The surface our binder covers belongs to a cupin from Actinomycetes. It is made of strands and neighbouring loops, and it mixes nonpolar side chains with charged ones and stretches of exposed backbone.

Here is the target: MFDDSGKADMSALIHLPHRTVTGDLEAAGRRAGADSGDPRLKTLAADSGTDAQVGVWECEPGGWPVVDRPDTETCYIVSGRAKITDDQTGRVVEVGAGDFVVLPPGWTGRWDVVETLRKVYTIF

And here is the starting design, a minibinder of 68 residues: QKMTAAEILAFMRKKYGEKMTAPFVELLERFAAGDEEAREELIKKFRKAYNLGMLLKKDYENVQDLLA

Nothing here has been tested at the bench: the structures and the effects on binding are all computed.

At the start, the binder leans on its third helix and the loop after it. Its R47 and K48 form salt bridges with target D68 and D71 respectively, its N51 lies against target V66 and V67, and its G53 shares a backbone hydrogen bond with target A32. Each trial is compared with the best design so far, which we will call the baseline.

Introduce N51H and what you get is essentially no shift in predicted binding. The asparagine, on helix 3, hydrogen-bonds to target R31 and V67. Histidine instead bonds to target D71 and rests against P70 and I123, while the binder moves and its R47 also reaches D71. The gains and losses seem to cancel, and we keep the starting design.

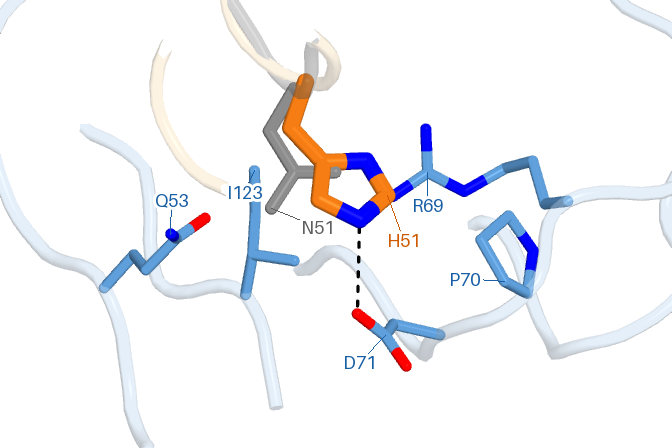
N51H near target P70, D71 and I123, with the old binder laid onto the new pose, the old side chain gray, the new one orange and target residues blue. These views use one predicted model apiece and draw its polar contacts as dashes; the description keeps to bonds found in a majority of the models.

With L55E, the predicted hold of the binder on the target loosens sharply. This loop leucine only grazes target A32 and G33, yet with glutamate the binder has no reliable placement. A charge may be hard to accommodate beside residues that offer it no partner.

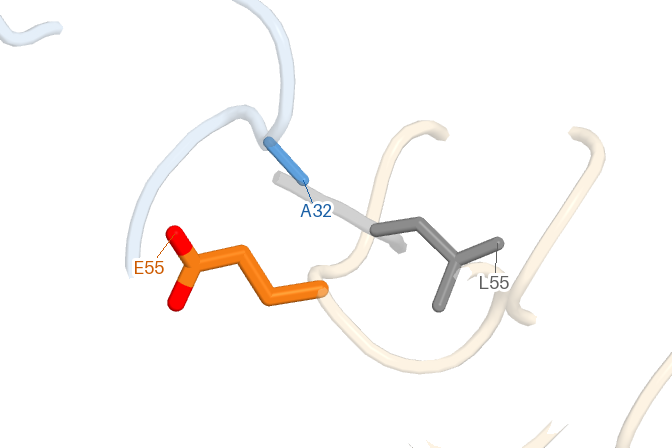
L55E beside target A32.

For the K44G/N51Y/L55G variant, the computed affinity declines steeply. Binder K44, on helix 3, and L55 make only light contact, but N51 supplies hydrogen bonds. No dependable complex emerges. Glycines could loosen the fold and tyrosine could crowd the interface, though we cannot separate those effects.

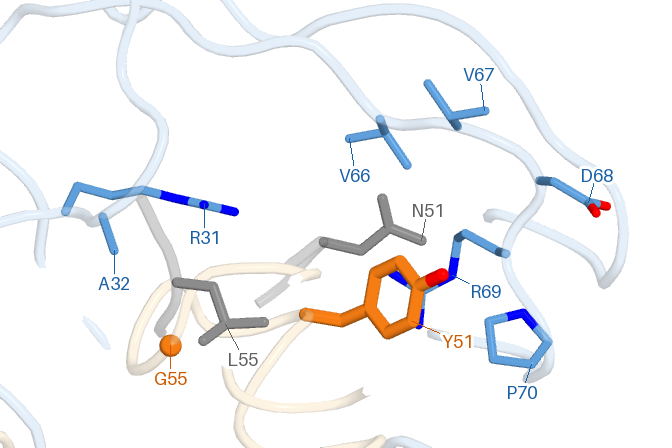
N51Y and L55G with target R31, A32 and V66 through P70.

If Y50D is applied to the binder, binding is predicted to go down a long way. The helix 3 tyrosine skims target R31, G33, P65 and V67, and with aspartate the binding position becomes uncertain. Perhaps the ring covers this partly nonpolar patch in a way that a charged group cannot.

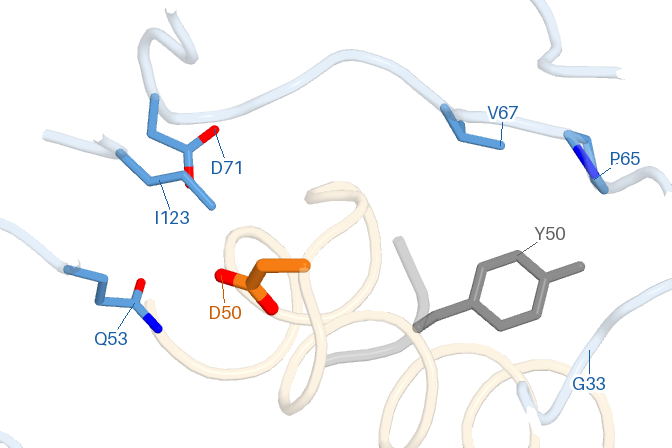
Y50D laid onto the earlier pose, near target G33, P65 and V67.

Introduce M54Y and you get a decline in modelled binding. The loop methionine just brushes target A32, and the tyrosine variant cannot be placed with confidence. So faint a contact does little to explain the loss. Our baseline is still the starting design.

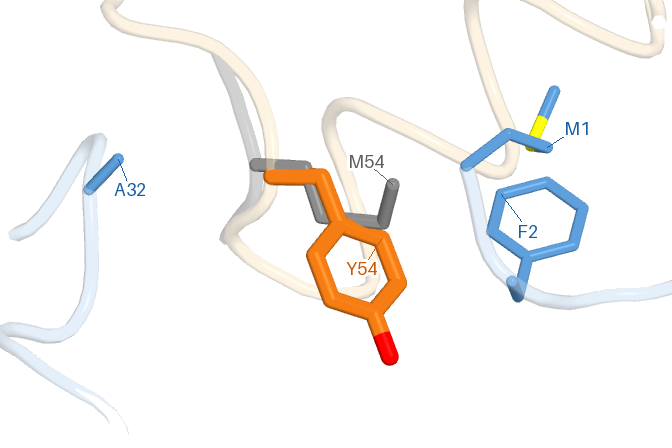
M54Y with target M1, F2 and A32.

With L56T, the binder's predicted hold tightens. Leucine in this loop position presses against target A32, whereas threonine sits lightly by A32 and G33. Notice that the contact gets lighter as the design gets better. A smaller, more polar side chain may simply suit this spot. We carry L56T forward into the baseline.

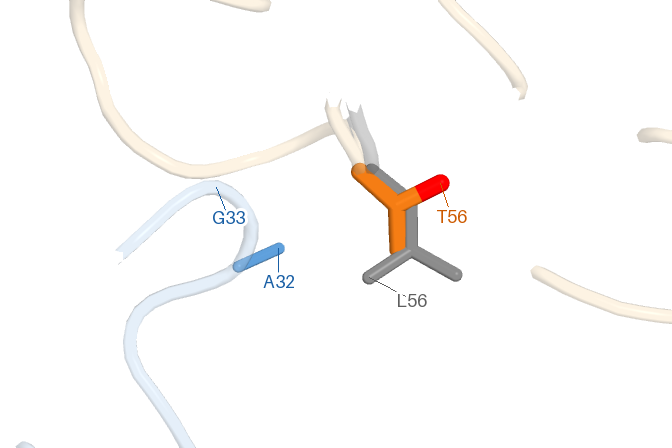
L56T beside target A32 and G33.

For the T56A variant, the expected affinity declines. Alanine keeps the same glancing contact with target A32 and G33, and binder K44 even gains packing against target P70, so the contacts do not account for this. Threonine's hydroxyl or branched shape might support the loop. T56 stays.

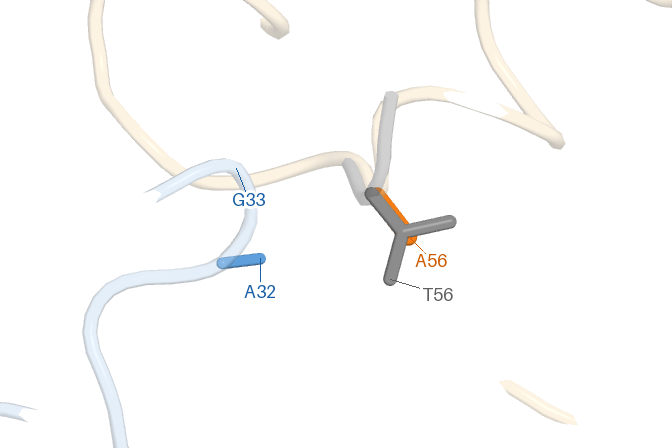
T56A beside target A32 and G33.

Apply R47N/Y50E/N51F, and computed binding goes far down. These helix 3 edits remove the arginine paired with target D68, the ring near target P65 and the amide bonded to the backbone of target V67. No convincing pose remains, and any of the edits could be responsible.

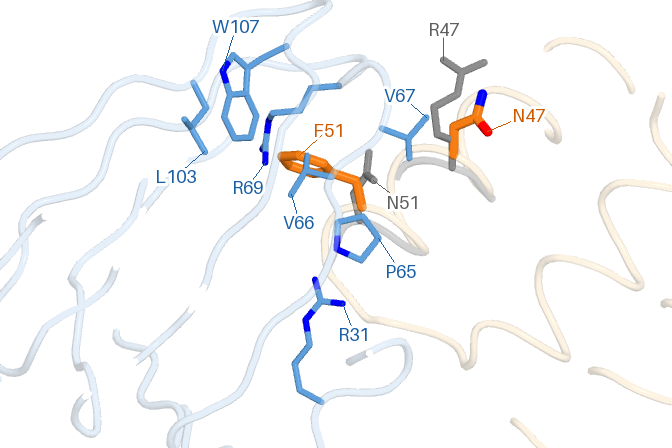
R47N and N51F laid onto the earlier pose, near target R31, V66, V67 and R69.

Introduce Y50R/N51H/L52E and the result is a large decline in predicted binding. Binder L52, at the end of helix 3, lies loosely by target R31, Q53 and I123, and the variant finds no clear seat. Since N51H alone is tolerated in the starting design, suspicion falls on the new charges flanking it, though neither is isolated.

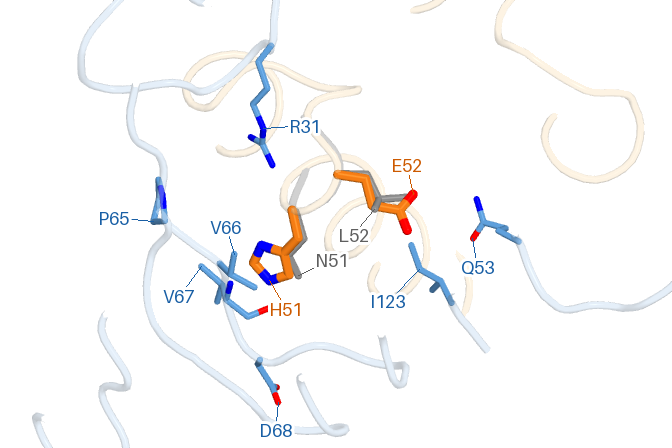
N51H and L52E laid onto the earlier pose, near target R31, Q53, V67 and I123.

With K44R, the modelled hold on the target tightens. Lysine only grazes target P70, and arginine only grazes target D51, but the whole binder shifts. Its R47 leaves target D68 for a salt bridge with D71, and its K48 gains packing and a backbone hydrogen bond with target Q53. The benefit probably comes from this new seating. K44R joins L56T in the baseline.

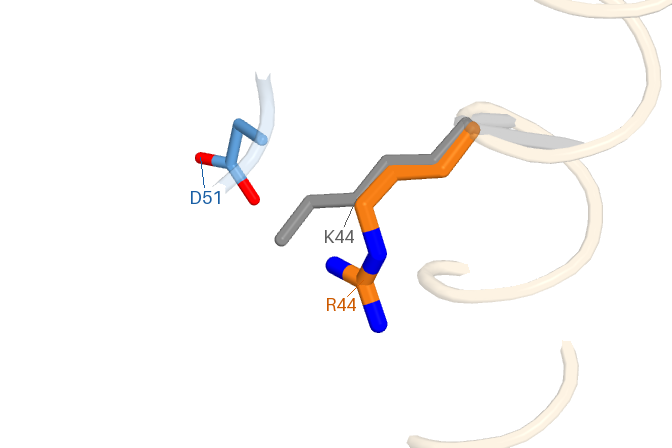
K44R near target D51, with the old binder laid onto the new pose.

For the K57R variant, the predicted affinity holds about steady. In the baseline, this helix 4 lysine hydrogen-bonds to the backbone of target V67, while arginine lies against that valine instead. It looks like an even trade, and the baseline keeps its lysine.

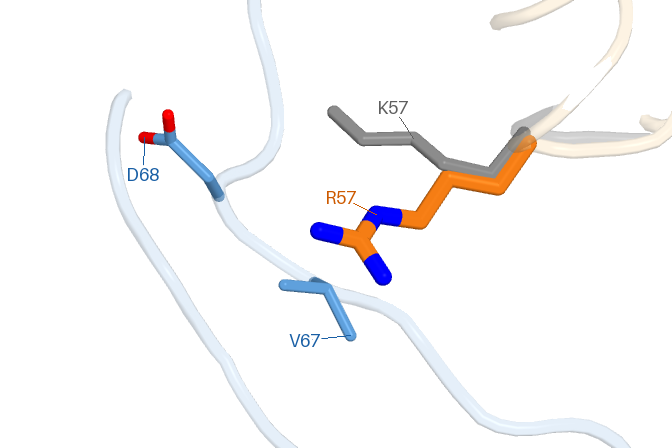
K57R beside target V67 and D68.

If we apply L52T, binding is expected to drop steeply. In the current pose, binder L52 nestles against target W57 and Y121 and makes a backbone hydrogen bond to W57. Threonine loses all this and scarcely reaches target R31 and I123. The binder moves, and its R47 returns from target D71 to D68. Threonine is likely too short and polar for this aromatic site.

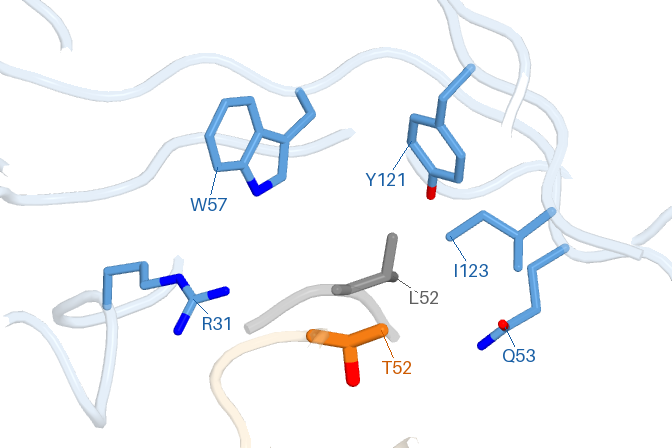
L52T among target R31, W57, Y121 and I123.

Introduce K19R/L52F/K57E and you get a severe decline in computed binding. Besides enlarging that leucine, this changes binder K19, on helix 2, and K57, which bond to the target backbone at A27 and V67 respectively. The variant has no trustworthy pose. Crowding at 52 and charge reversal at 57 are both plausible causes.

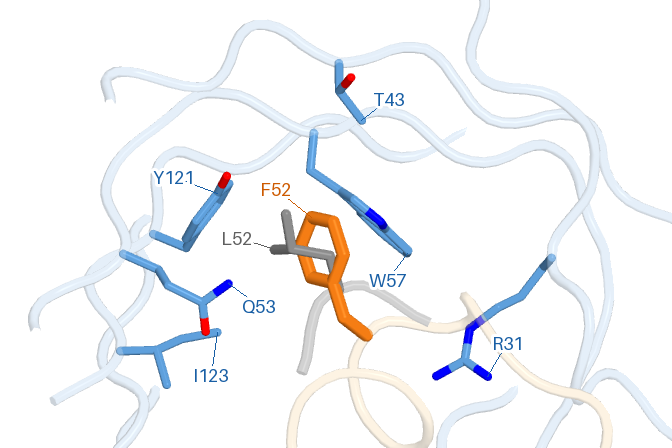
L52F among target Q53, W57, Y121 and I123.

With R47E/G53S/M54F, the predicted hold loosens greatly. Glutamate puts a negative charge where binder R47 pairs with target D71, serine adds a side chain where the binder's loop meets the backbone of target A32, and phenylalanine replaces a loosely fitting methionine. Repulsion or a strained loop could be at work, but with combined edits and no settled pose, we cannot assign blame.

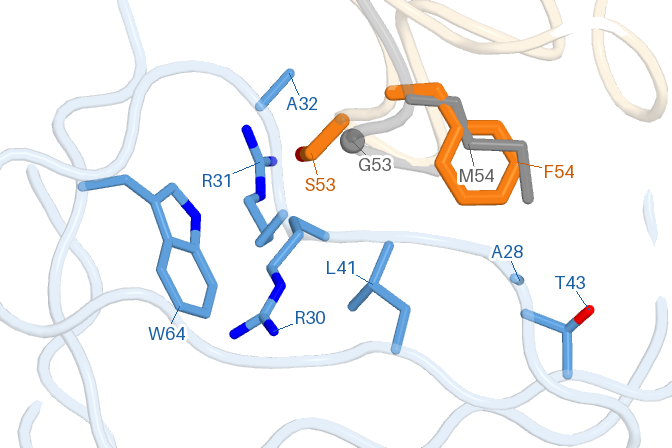
G53S and M54F laid onto the earlier pose, near target A28, A32, L41 and T43.

For the L52Y variant, the modelled affinity falls a long way. Leucine fits against target W57 and Y121, whereas tyrosine leaves the binder without a credible position. An aromatic site need not welcome another ring, and this one is probably too long or too rigid.

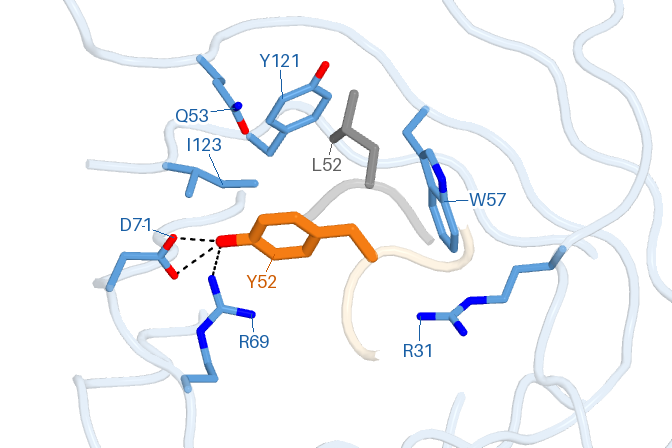
L52Y among target W57, D71, Y121 and I123.

If M54F/K57Y/V63A is applied, predicted binding goes up. Phenylalanine settles onto target A28, L41 and T43, which methionine only brushes. Tyrosine trades the lysine's hydrogen bond for packing against target V67, and binder position 63, on helix 4, has no lasting contact before or after. Elsewhere, binder K48 gains a salt bridge to target D51, and binder Y50 bonds to the backbone of target V67. Fuller nonpolar packing is a reasonable explanation, but the credit belongs to the set, and all three edits enter the baseline.

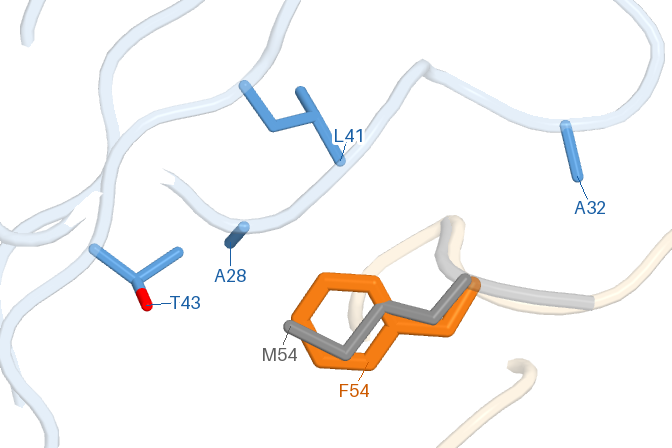
M54F with target A28, A32, L41 and T43.

Introduce K19S/L52K/F54L and what you get is a decline in expected binding. Serine loses the lysine's salt bridge to target E26 and its hydrogen bond to A27. Lysine at 52 keeps the backbone bond to target W57, but leaves Y121 and I123 for Q53. Leucine at 54 hardly reaches the patch that phenylalanine covers. Each loss may contribute.

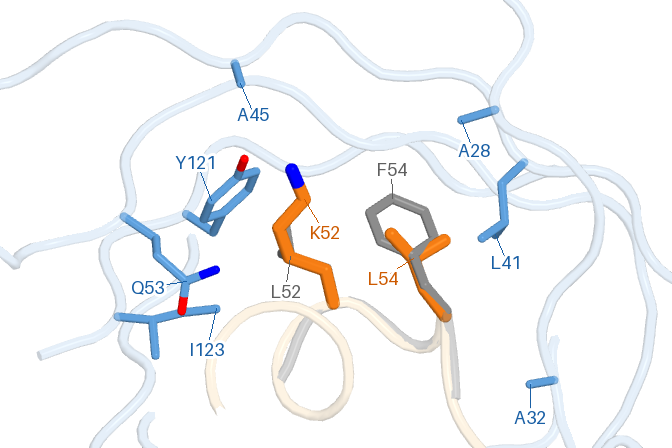
L52K and F54L with target A28, L41, Q53, Y121 and I123.

With L52F alone, the computed hold loosens drastically. Phenylalanine keeps leucine's contacts with target W57, Y121 and I123 and adds packing against Q53, while binder K19 loses its hydrogen bond to target A27. Those changes hardly explain so large a fall, although the ring may fit only with strain. We keep leucine.

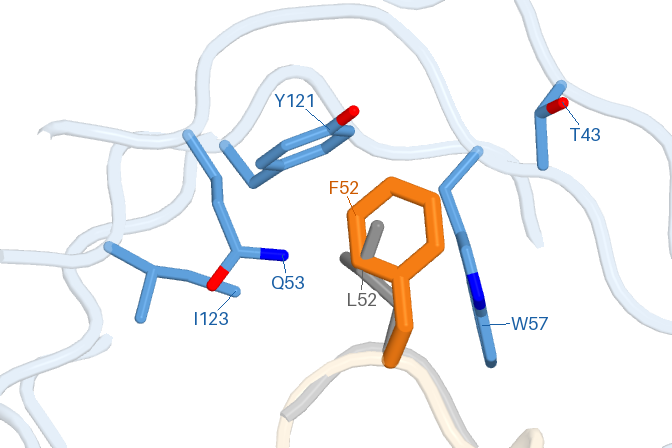
L52F with target T43, Q53, W57, Y121 and I123.

The best design overall therefore carries K44R/M54F/L56T/K57Y/V63A. It is predicted to bind far better than the start, and its interface is modelled with confidence.

Here is its sequence: QKMTAAEILAFMRKKYGEKMTAPFVELLERFAAGDEEAREELIRKFRKAYNLGFLTYKDYENAQDLLA

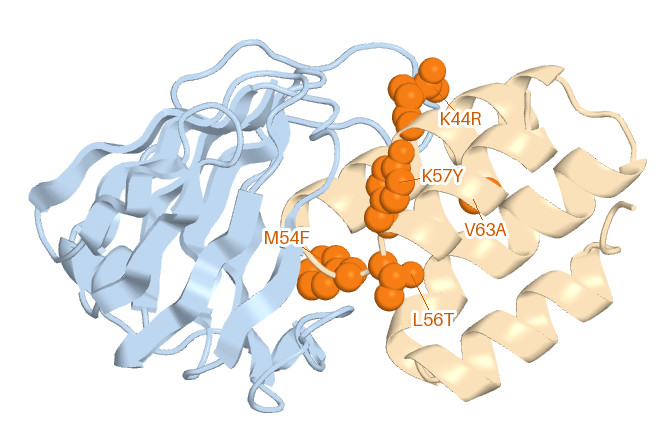
The whole final complex, with the target pale blue, the binder pale orange and the side chains that differ from the start as orange spheres.

So what does this target want from a binder? Most clearly, the predictions favor leucine at binder position 52, seated against target Y121 and I123 with a backbone bond to W57. Threonine, phenylalanine and tyrosine each do far worse there. Next door, the favored design keeps G53 against the backbone of target A32. It places aromatic side chains at 54, over target A28, L41 and T43, and at 57, against target V67, although these are supported only as part of a set, and tyrosine at 54 does worse in the starting design.

Around that core, the predictions favor positive side chains facing the target's acids: binder K19 with E26, R47 with D71, and K48 with D51. They prefer arginine to lysine at binder position 44, and threonine to leucine or alanine at 56. They also favor keeping tyrosine at 50 and a hydrogen-bonding side chain at 51, where asparagine reaches target Q53 and D71. What they advise against is an acid at binder position 50 or 55, a change in the size or shape of L52 and, less certainly, any disturbance of R47 or G53.